User: Here is a nanobody designed against the protease inhibitor Inh from Hyphomicrobiales.

Starting design: QVQLQESGGGLVQAGGSLRLSCAASGSISGILWMGWYRQAPGKEREFVAGIKSDGKTNYADSVKGRFTISRDNDTVYLQMNSLKPEDTAVYYCAAIQLSEDLVEPLKMYWGQGTQVTVSS

Target: MRTARLPSDRSPCRFLMPLIVLAVFAGAPARAEEPLSSVIADGKPWEMIVVKRKASNILVFRPDGGGTISDSLVSINPTWRAAPGGICIRPRPEEAEKCLQLTRTKAGIEASQNGKTVWVLKR

Co-folded model of the target and the binder:
């Protein structure tokens, strides 16, 4: 006969919270960390390593949503906006917006598309 | 995709002239810059001349006053005058295009090169 029955009562006791606890408002929002898009978009230059080519560009994004991506020969003026976990970038007014996920790593800030890192931003 | 085809290379005596051409074809909208590089045997590829989509030009110091870059639509030309033996190299056409994806936002394309040989 298999009779293994231990009274296992790990239910936490229900306890009454005082009315003062309701005034504490656990609804005070947890302070969110600064989004990586805001860290990037401080108006100062980043080395933008293009992973596919191991080539470098200079990226400057500004708080106003403007910026530049350049090399020694050419420059473009993209716009950007914050997105959940990332950044969306429009390379020129006539181009479609493209979005990247951002992750901080020891190498810098990595930007990925469909799970593949396409840029590493270093300072 | 951009394809670049060079022509006009060859053998020339010192003091002579050559005109290189580079025709761009394929998906050529958004080309921001076209230019020429060269590579001599045993040396690194070096910049020669470039022209931006707004018509502004730049030259390596070693070719200023002797070489002239120009553009007609999707073809770029390099007029090479007063050629010297040290101009001997494979000349490569290059273009920078704004890419439609973010994997490579400023994409460089290369031609296969054309040989220029300047004999003394």
């Amino acid at each position: 006969m298999r009779t293994a029955r231990l009274p296992s009562d790990r239910s936490p006791c229900r306890f009454l919270m005082p009315l003062i606890v309701l005034a504490v408002f656990a609804g005070a929002p947890a302070r969110a960390e600064e989004p990586l898009s805001s860290v990037i978009a401080d108006g100062k230059p980043w080395e933008m390593i293009v992973v596919k080519r191991k080539a470098s560009n200079i990226l400057v994004f500004r708080p106003d949503g403007g910026g530049t991506i350049s090399d020694s020969l050419v420059s473009i003026n993209p716009t950007w906006r914050a997105a959940p976990g990332g950044i969306c970038i429009r390379p020129r007014p006539e181009e479609a917006e493209k979005c990247l996920q951002l992750t901080r790593t020891k190498a810098g800030i990595e930007a990925s598309q469909n799970g593949k890192t396409v840029w590493v931003l270093k300072r | 995709q951009v394809q670049l085809q060079e022509s006009g290379g060859g053998l020339v005596q010192a003091g002579g002239s050559l005109r290189l051409s580079c025709a761009a074809s394929g998906s050529i909208s958004g080309i921001l810059w076209m230019g020429w590089y060269r590579q001599a045997p045993g040396k690194e590829r070096e910049f020669v001349a470039g022209i931006k989509s707004d018509g502004k030009t730049n030259y390596a110091d070693s070719v200023k006053g002797r070489f002239t870059i120009s553009r007609d639509n999707d073809t770029v030309y390099l007029q090479m005058n007063s050629l010297k033996p040290e101009d001997t190299a494979v000349y490569y056409c290059a273009a920078i295009q704004l890419s439609e994806d973010l994997v490579e936002p400023l994409k460089m394309y290369w031609g296969q090169g054309t040989q220029v040989t300047v004999s003394s």

How does it sit?

Advisor: Mostly through CDR3. With each chain numbered sequentially, not by an antibody scheme, binder Leu32 and Trp33 in CDR1 join Ile96, Leu98 and Leu106 in CDR3 around a hydrophobic target loop carrying Leu73, Val74 and Ile76. Binder Leu102, Val103 and Pro105 lie against target strands around Val118 and Trp119, while binder Glu104 forms a salt bridge with target Arg53. All structures and binding changes here are computed rather than measured.

User: What does L32R+E104D do as a first step?

Advisor: Computed binding goes down. Binder Asp104 keeps the bridge to target Arg53, but the pose shifts, and binder Arg32 and Trp33 both lose hold of the hydrophobic loop. A charge at position 32 may suit that surface poorly, though the mutations are not separated here.

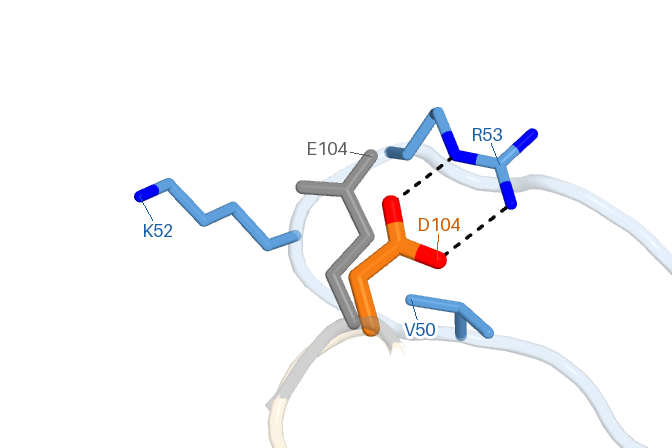
E104D, with the old side chain gray, the new one orange, and target Val50, Lys52 and Arg53 blue. Only one of the repeated predictions is pictured each time, with dashes for its possible hydrogen bonds; only those that persist from model to model count as bonds in the text.

User: And E104L?

Advisor: Predicted affinity is lower. The binder's new leucine leaves target Val50 and Arg53 for Ile69, Pro78, Ile89 and Pro91, and binder Leu102 loses target Trp119. The salt bridge probably helps keep CDR3 in position.

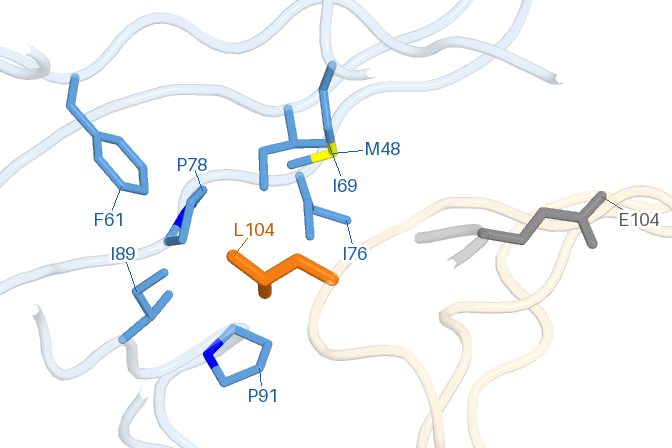
E104L, with the old binder laid onto the new pose, near target Ile69, Pro78, Ile89 and Pro91.

User: What about E100R+V103Y+P105I+M108W?

Advisor: Computed binding is essentially unchanged, so the starting design remains the current lead. Binder Arg100 removes a like-charge pairing with target Glu95, Tyr103 reaches target Lys116, and Trp108 rests on target Leu73. Binder Ile105 trades target Met48 and Trp119 for Ile69 and Ile76. Gains and losses may cancel.

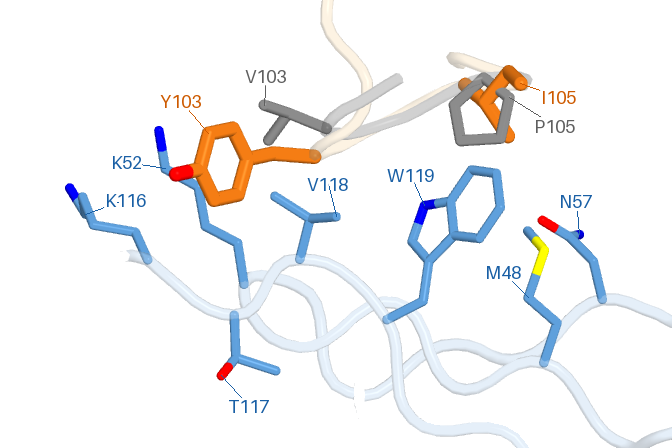
P105I and V103Y near target Met48, Lys52, Lys116, Val118 and Trp119.

User: How does W33I+L98W+E100W+L106S fare?

Advisor: Predicted affinity is far lower, and no reliable pose emerges. Binder Trp33, Leu98 and Leu106 all touch the target's hydrophobic loop in the current lead, so replacing them together plausibly disrupts that packing. No single mutation can be blamed.

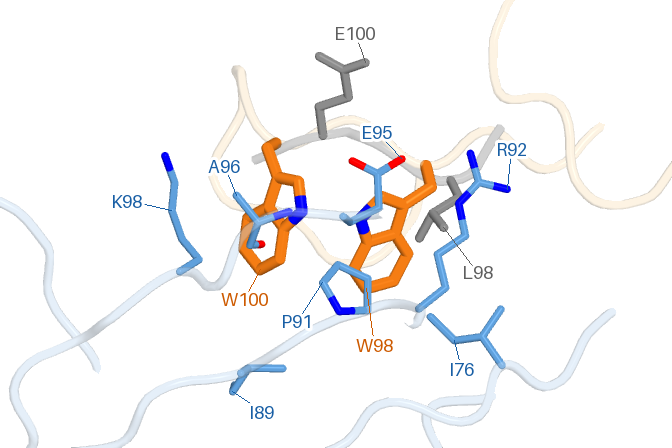
L98W and E100W near target Ile76, Pro91, Arg92 and Glu95.

User: What happens with L32I+L102W+V103L+P105W?

Advisor: Computed binding goes down sharply, leaving the placement uncertain. Binder Leu102 and Pro105 both meet target Trp119 in the current lead. Two tryptophans might crowd that area, but there are no dependable new contacts to confirm it.

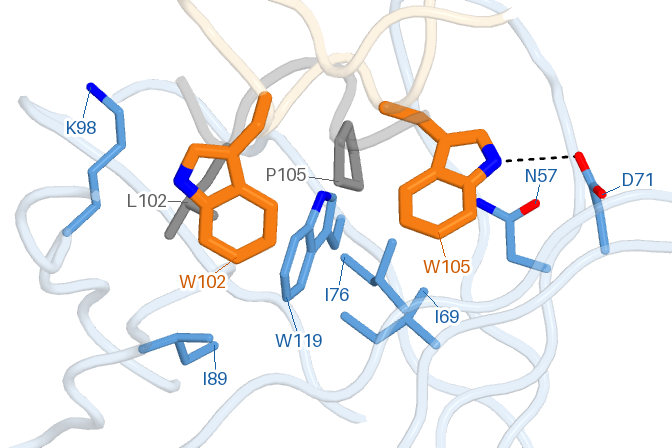
P105W and L102W near target Ile69, Ile89, Lys98 and Trp119.

User: And V103F alone?

Advisor: It lowers predicted affinity. The binder's phenylalanine keeps target Val118 and exchanges Lys52 for Lys116. That exchange does not clearly explain the drop, but extra bulk brings no benefit here.

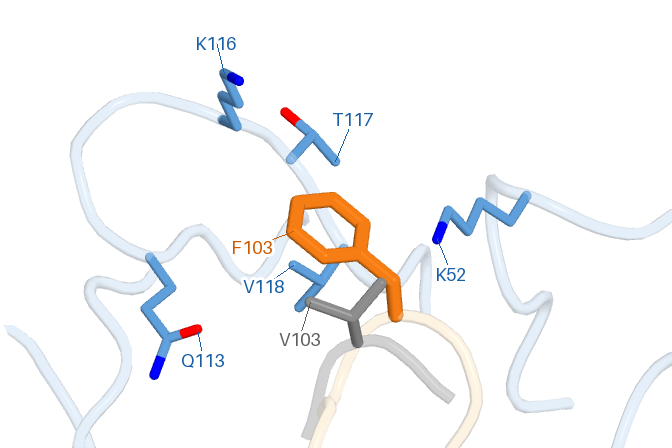
V103F beside target Lys52, Lys116 and Val118.

User: What does L32V do?

Advisor: Computed binding goes down. Binder Leu32 reaches target Val74, whereas valine makes no lasting contact. Both are hydrophobic, which suggests that reach matters too.

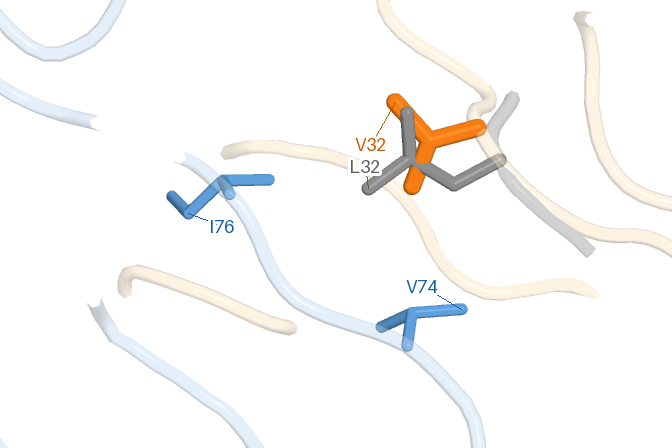
L32V beside target Val74 and Ile76.

User: How about G30W+L32F+L102M+P105F?

Advisor: Predicted affinity is lower. Binder Trp30 hydrogen-bonds to target Glu95, both phenylalanines reach target Ile76, and Met102 swaps target Ile89 for Gln113. Meanwhile, binder Glu104 moves its salt bridge from target Arg53 to Lys52. The added packing may not repay that rearrangement.

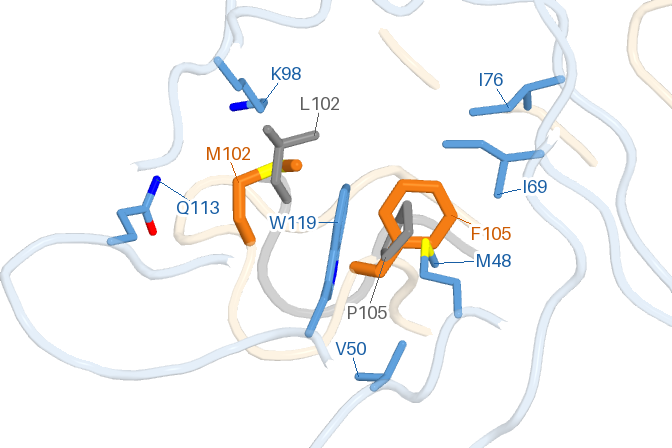
L102M and P105F near target Met48, Ile69, Ile76, Lys98, Gln113 and Trp119.

User: And L32D?

Advisor: Computed binding goes far down, with no trustworthy pose. Replacing the binder's leucine with a short, charged side chain probably sacrifices packing on target Val74 and makes it costly to exclude water there.

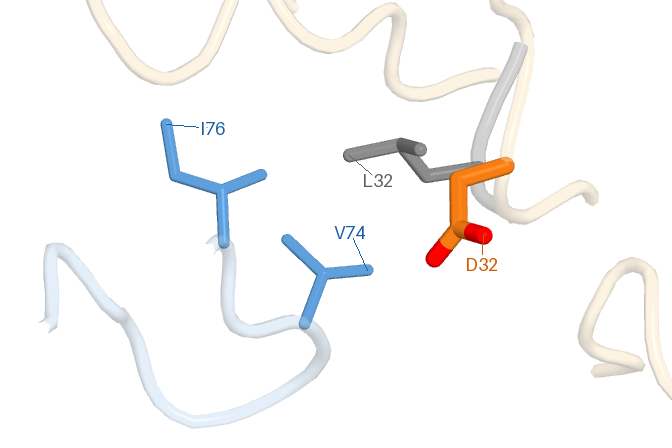
L32D, laid onto the earlier design's pose, beside target Val74 and Ile76.

User: What comes of E100Y?

Advisor: Predicted affinity stays about level. Binder Tyr100 lies against target Glu95 without the former like charge and hydrogen-bonds to target Arg92. Binder Leu102 loses its packing against target Trp119, perhaps offsetting this. The starting design is still the current lead.

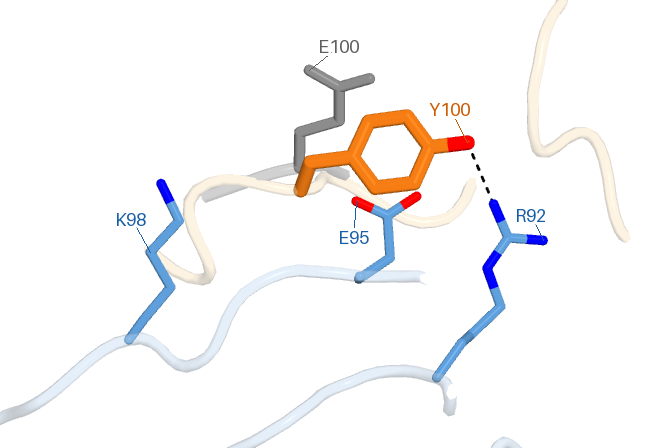
E100Y near target Arg92, Glu95 and Lys98.

User: What about L106F?

Advisor: Computed binding goes up, and this becomes the current lead. Binder Phe106 retains leucine's contacts with target Ile69, Ser70, Val74 and Ile76 and adds Asn57 and Asp71. The ring seems to fill the space between strand and loop more completely. Elsewhere, binder Leu102 gains target Pro91, while binder Glu104 loses target Val50.

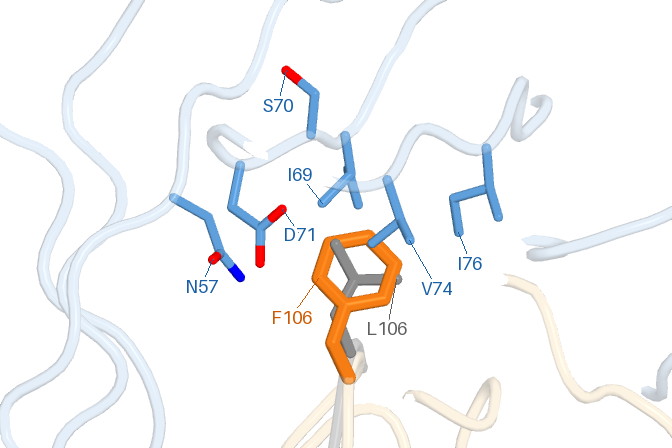
L106F among target Asn57, Ile69, Ser70, Asp71, Val74 and Ile76.

User: On that background, what does G30R+E104D do?

Advisor: Predicted affinity is higher, so both mutations carry forward. Where glycine only grazes target Arg92, binder Arg30 forms a salt bridge with target Glu95, despite the positive charge nearby. The shorter binder Asp104 keeps the bridge to target Arg53 and recovers Val50. The backbone hydrogen bond to target Trp119 passes from binder Leu102 to Val103. Either mutation, or both, could supply the gain.

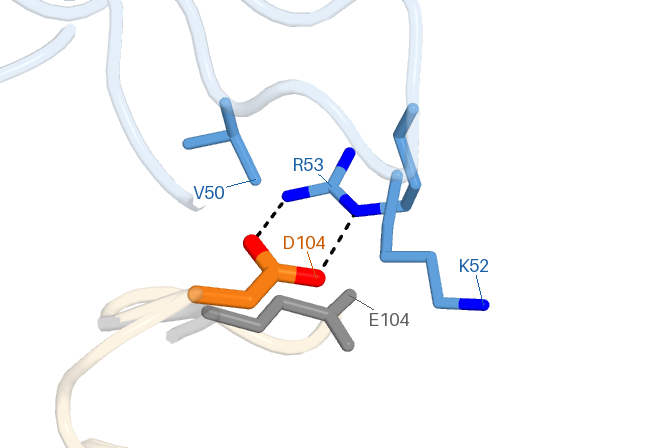
E104D beside target Val50, Lys52 and Arg53.

User: How does Q97V+E100R+L102I+V103S fare?

Advisor: Computed binding goes up, making this the current lead. Binder Leu102 is by now resting only on target Lys98, and isoleucine adds target Pro91. Binder Ser103 preserves valine's contact with target Val118 and its backbone bond to Trp119. Binder positions 97 and 100 have no stable contacts before or after. The contacts change little and cannot assign the credit.

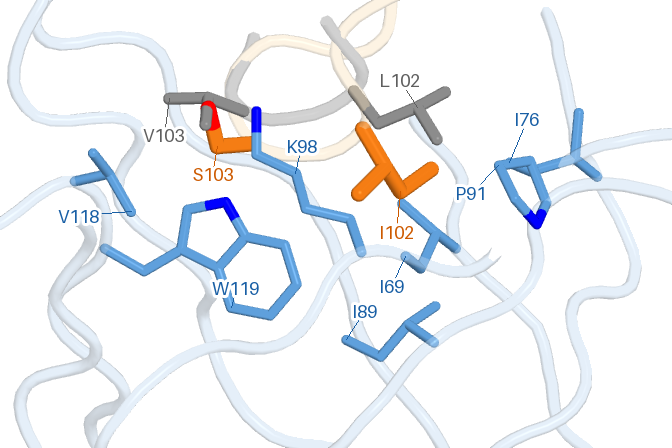
L102I and V103S near target Pro91, Lys98, Val118 and Trp119.

User: And R30Q+L32F+D101S+D104F?

Advisor: Predicted affinity is much lower, and the pose cannot be trusted. This step removes the binder charges that pair with target Glu95 and Arg53, a plausible cause. It also enlarges binder Leu32 and replaces the marginally involved Asp101, so the blame is uncertain.

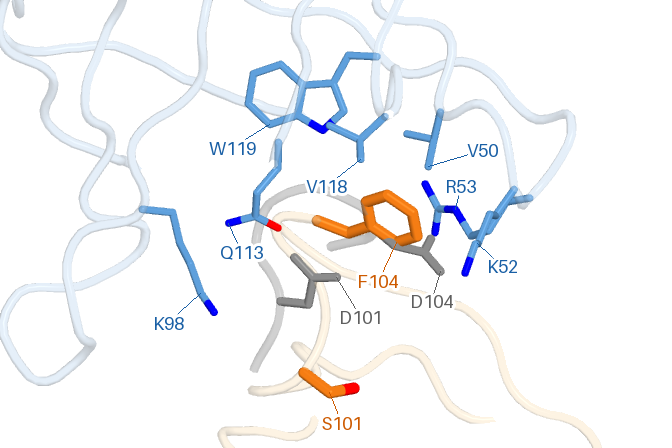
D104F and D101S near target Val50, Arg53, Lys98 and Gln113.

User: What happens with L32F+I96D?

Advisor: Computed binding goes down steeply, with no dependable placement. Binder Ile96 covers target Leu73 and Val74 in the current lead, so aspartate would probably bury a charge. Phenylalanine at binder position 32 may also fit poorly against target Val74 and Ile76.

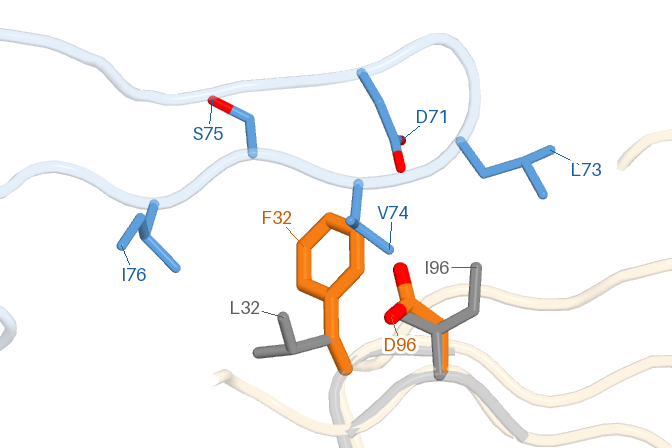
L32F and I96D, laid onto the earlier design's pose, near target Leu73, Val74 and Ile76.

User: What does L98N do?

Advisor: Predicted affinity is lower, so leucine stays. Binder Asn98 still touches target Ile76 but loses Arg92. A polar amide is probably a poorer packing partner for this surface.

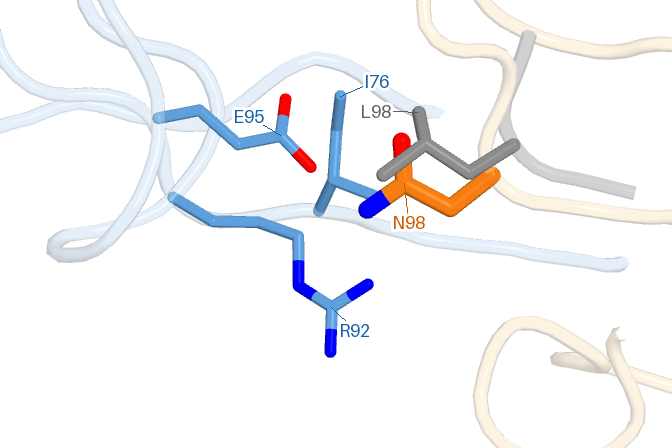
L98N near target Ile76, Arg92 and Glu95.

User: Which design comes out best overall?

Advisor: The one carrying G30R+Q97V+E100R+L102I+V103S+E104D+L106F. Its predicted affinity is far higher than the starting design's, and its interface is modelled with confidence.

Final design: QVQLQESGGGLVQAGGSLRLSCAASGSISRILWMGWYRQAPGKEREFVAGIKSDGKTNYADSVKGRFTISRDNDTVYLQMNSLKPEDTAVYYCAAIVLSRDISDPFKMYWGQGTQVTVSS

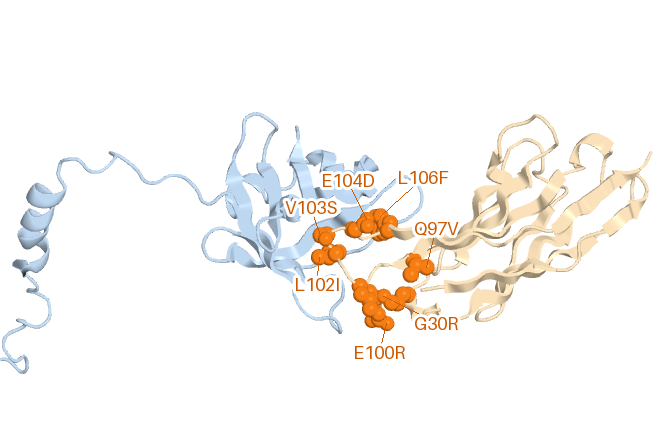
The whole final complex, with the target pale blue, the binder pale orange, and side chains that differ from the start as orange spheres.

User: What does this target want from a binder?

Advisor: The predictions favor hydrophobic cover over target Leu73, Val74 and Ile76, supplied by binder Leu32, Trp33, Ile96, Leu98 and Phe106. Single mutations support leucine at 32 and 98 and phenylalanine at 106.

Around that patch, they favor an acid at binder position 104 facing target Arg53. Binder Arg30 facing target Glu95, an aliphatic residue at 102, and a small residue at 103 whose backbone bonds to target Trp119 also feature in the best design, though those gains come from combined steps.

They disfavor shortening or charging binder position 32, asparagine at 98, phenylalanine at 103, and hydrophobic replacements for the acid at 104. Charge at 96 and simultaneous bulky substitutions at 102 and 105 also look risky, on the weaker evidence of combinations. Added contacts alone do not ensure higher predicted affinity, especially when existing packing or the bridge to target Arg53 gives way.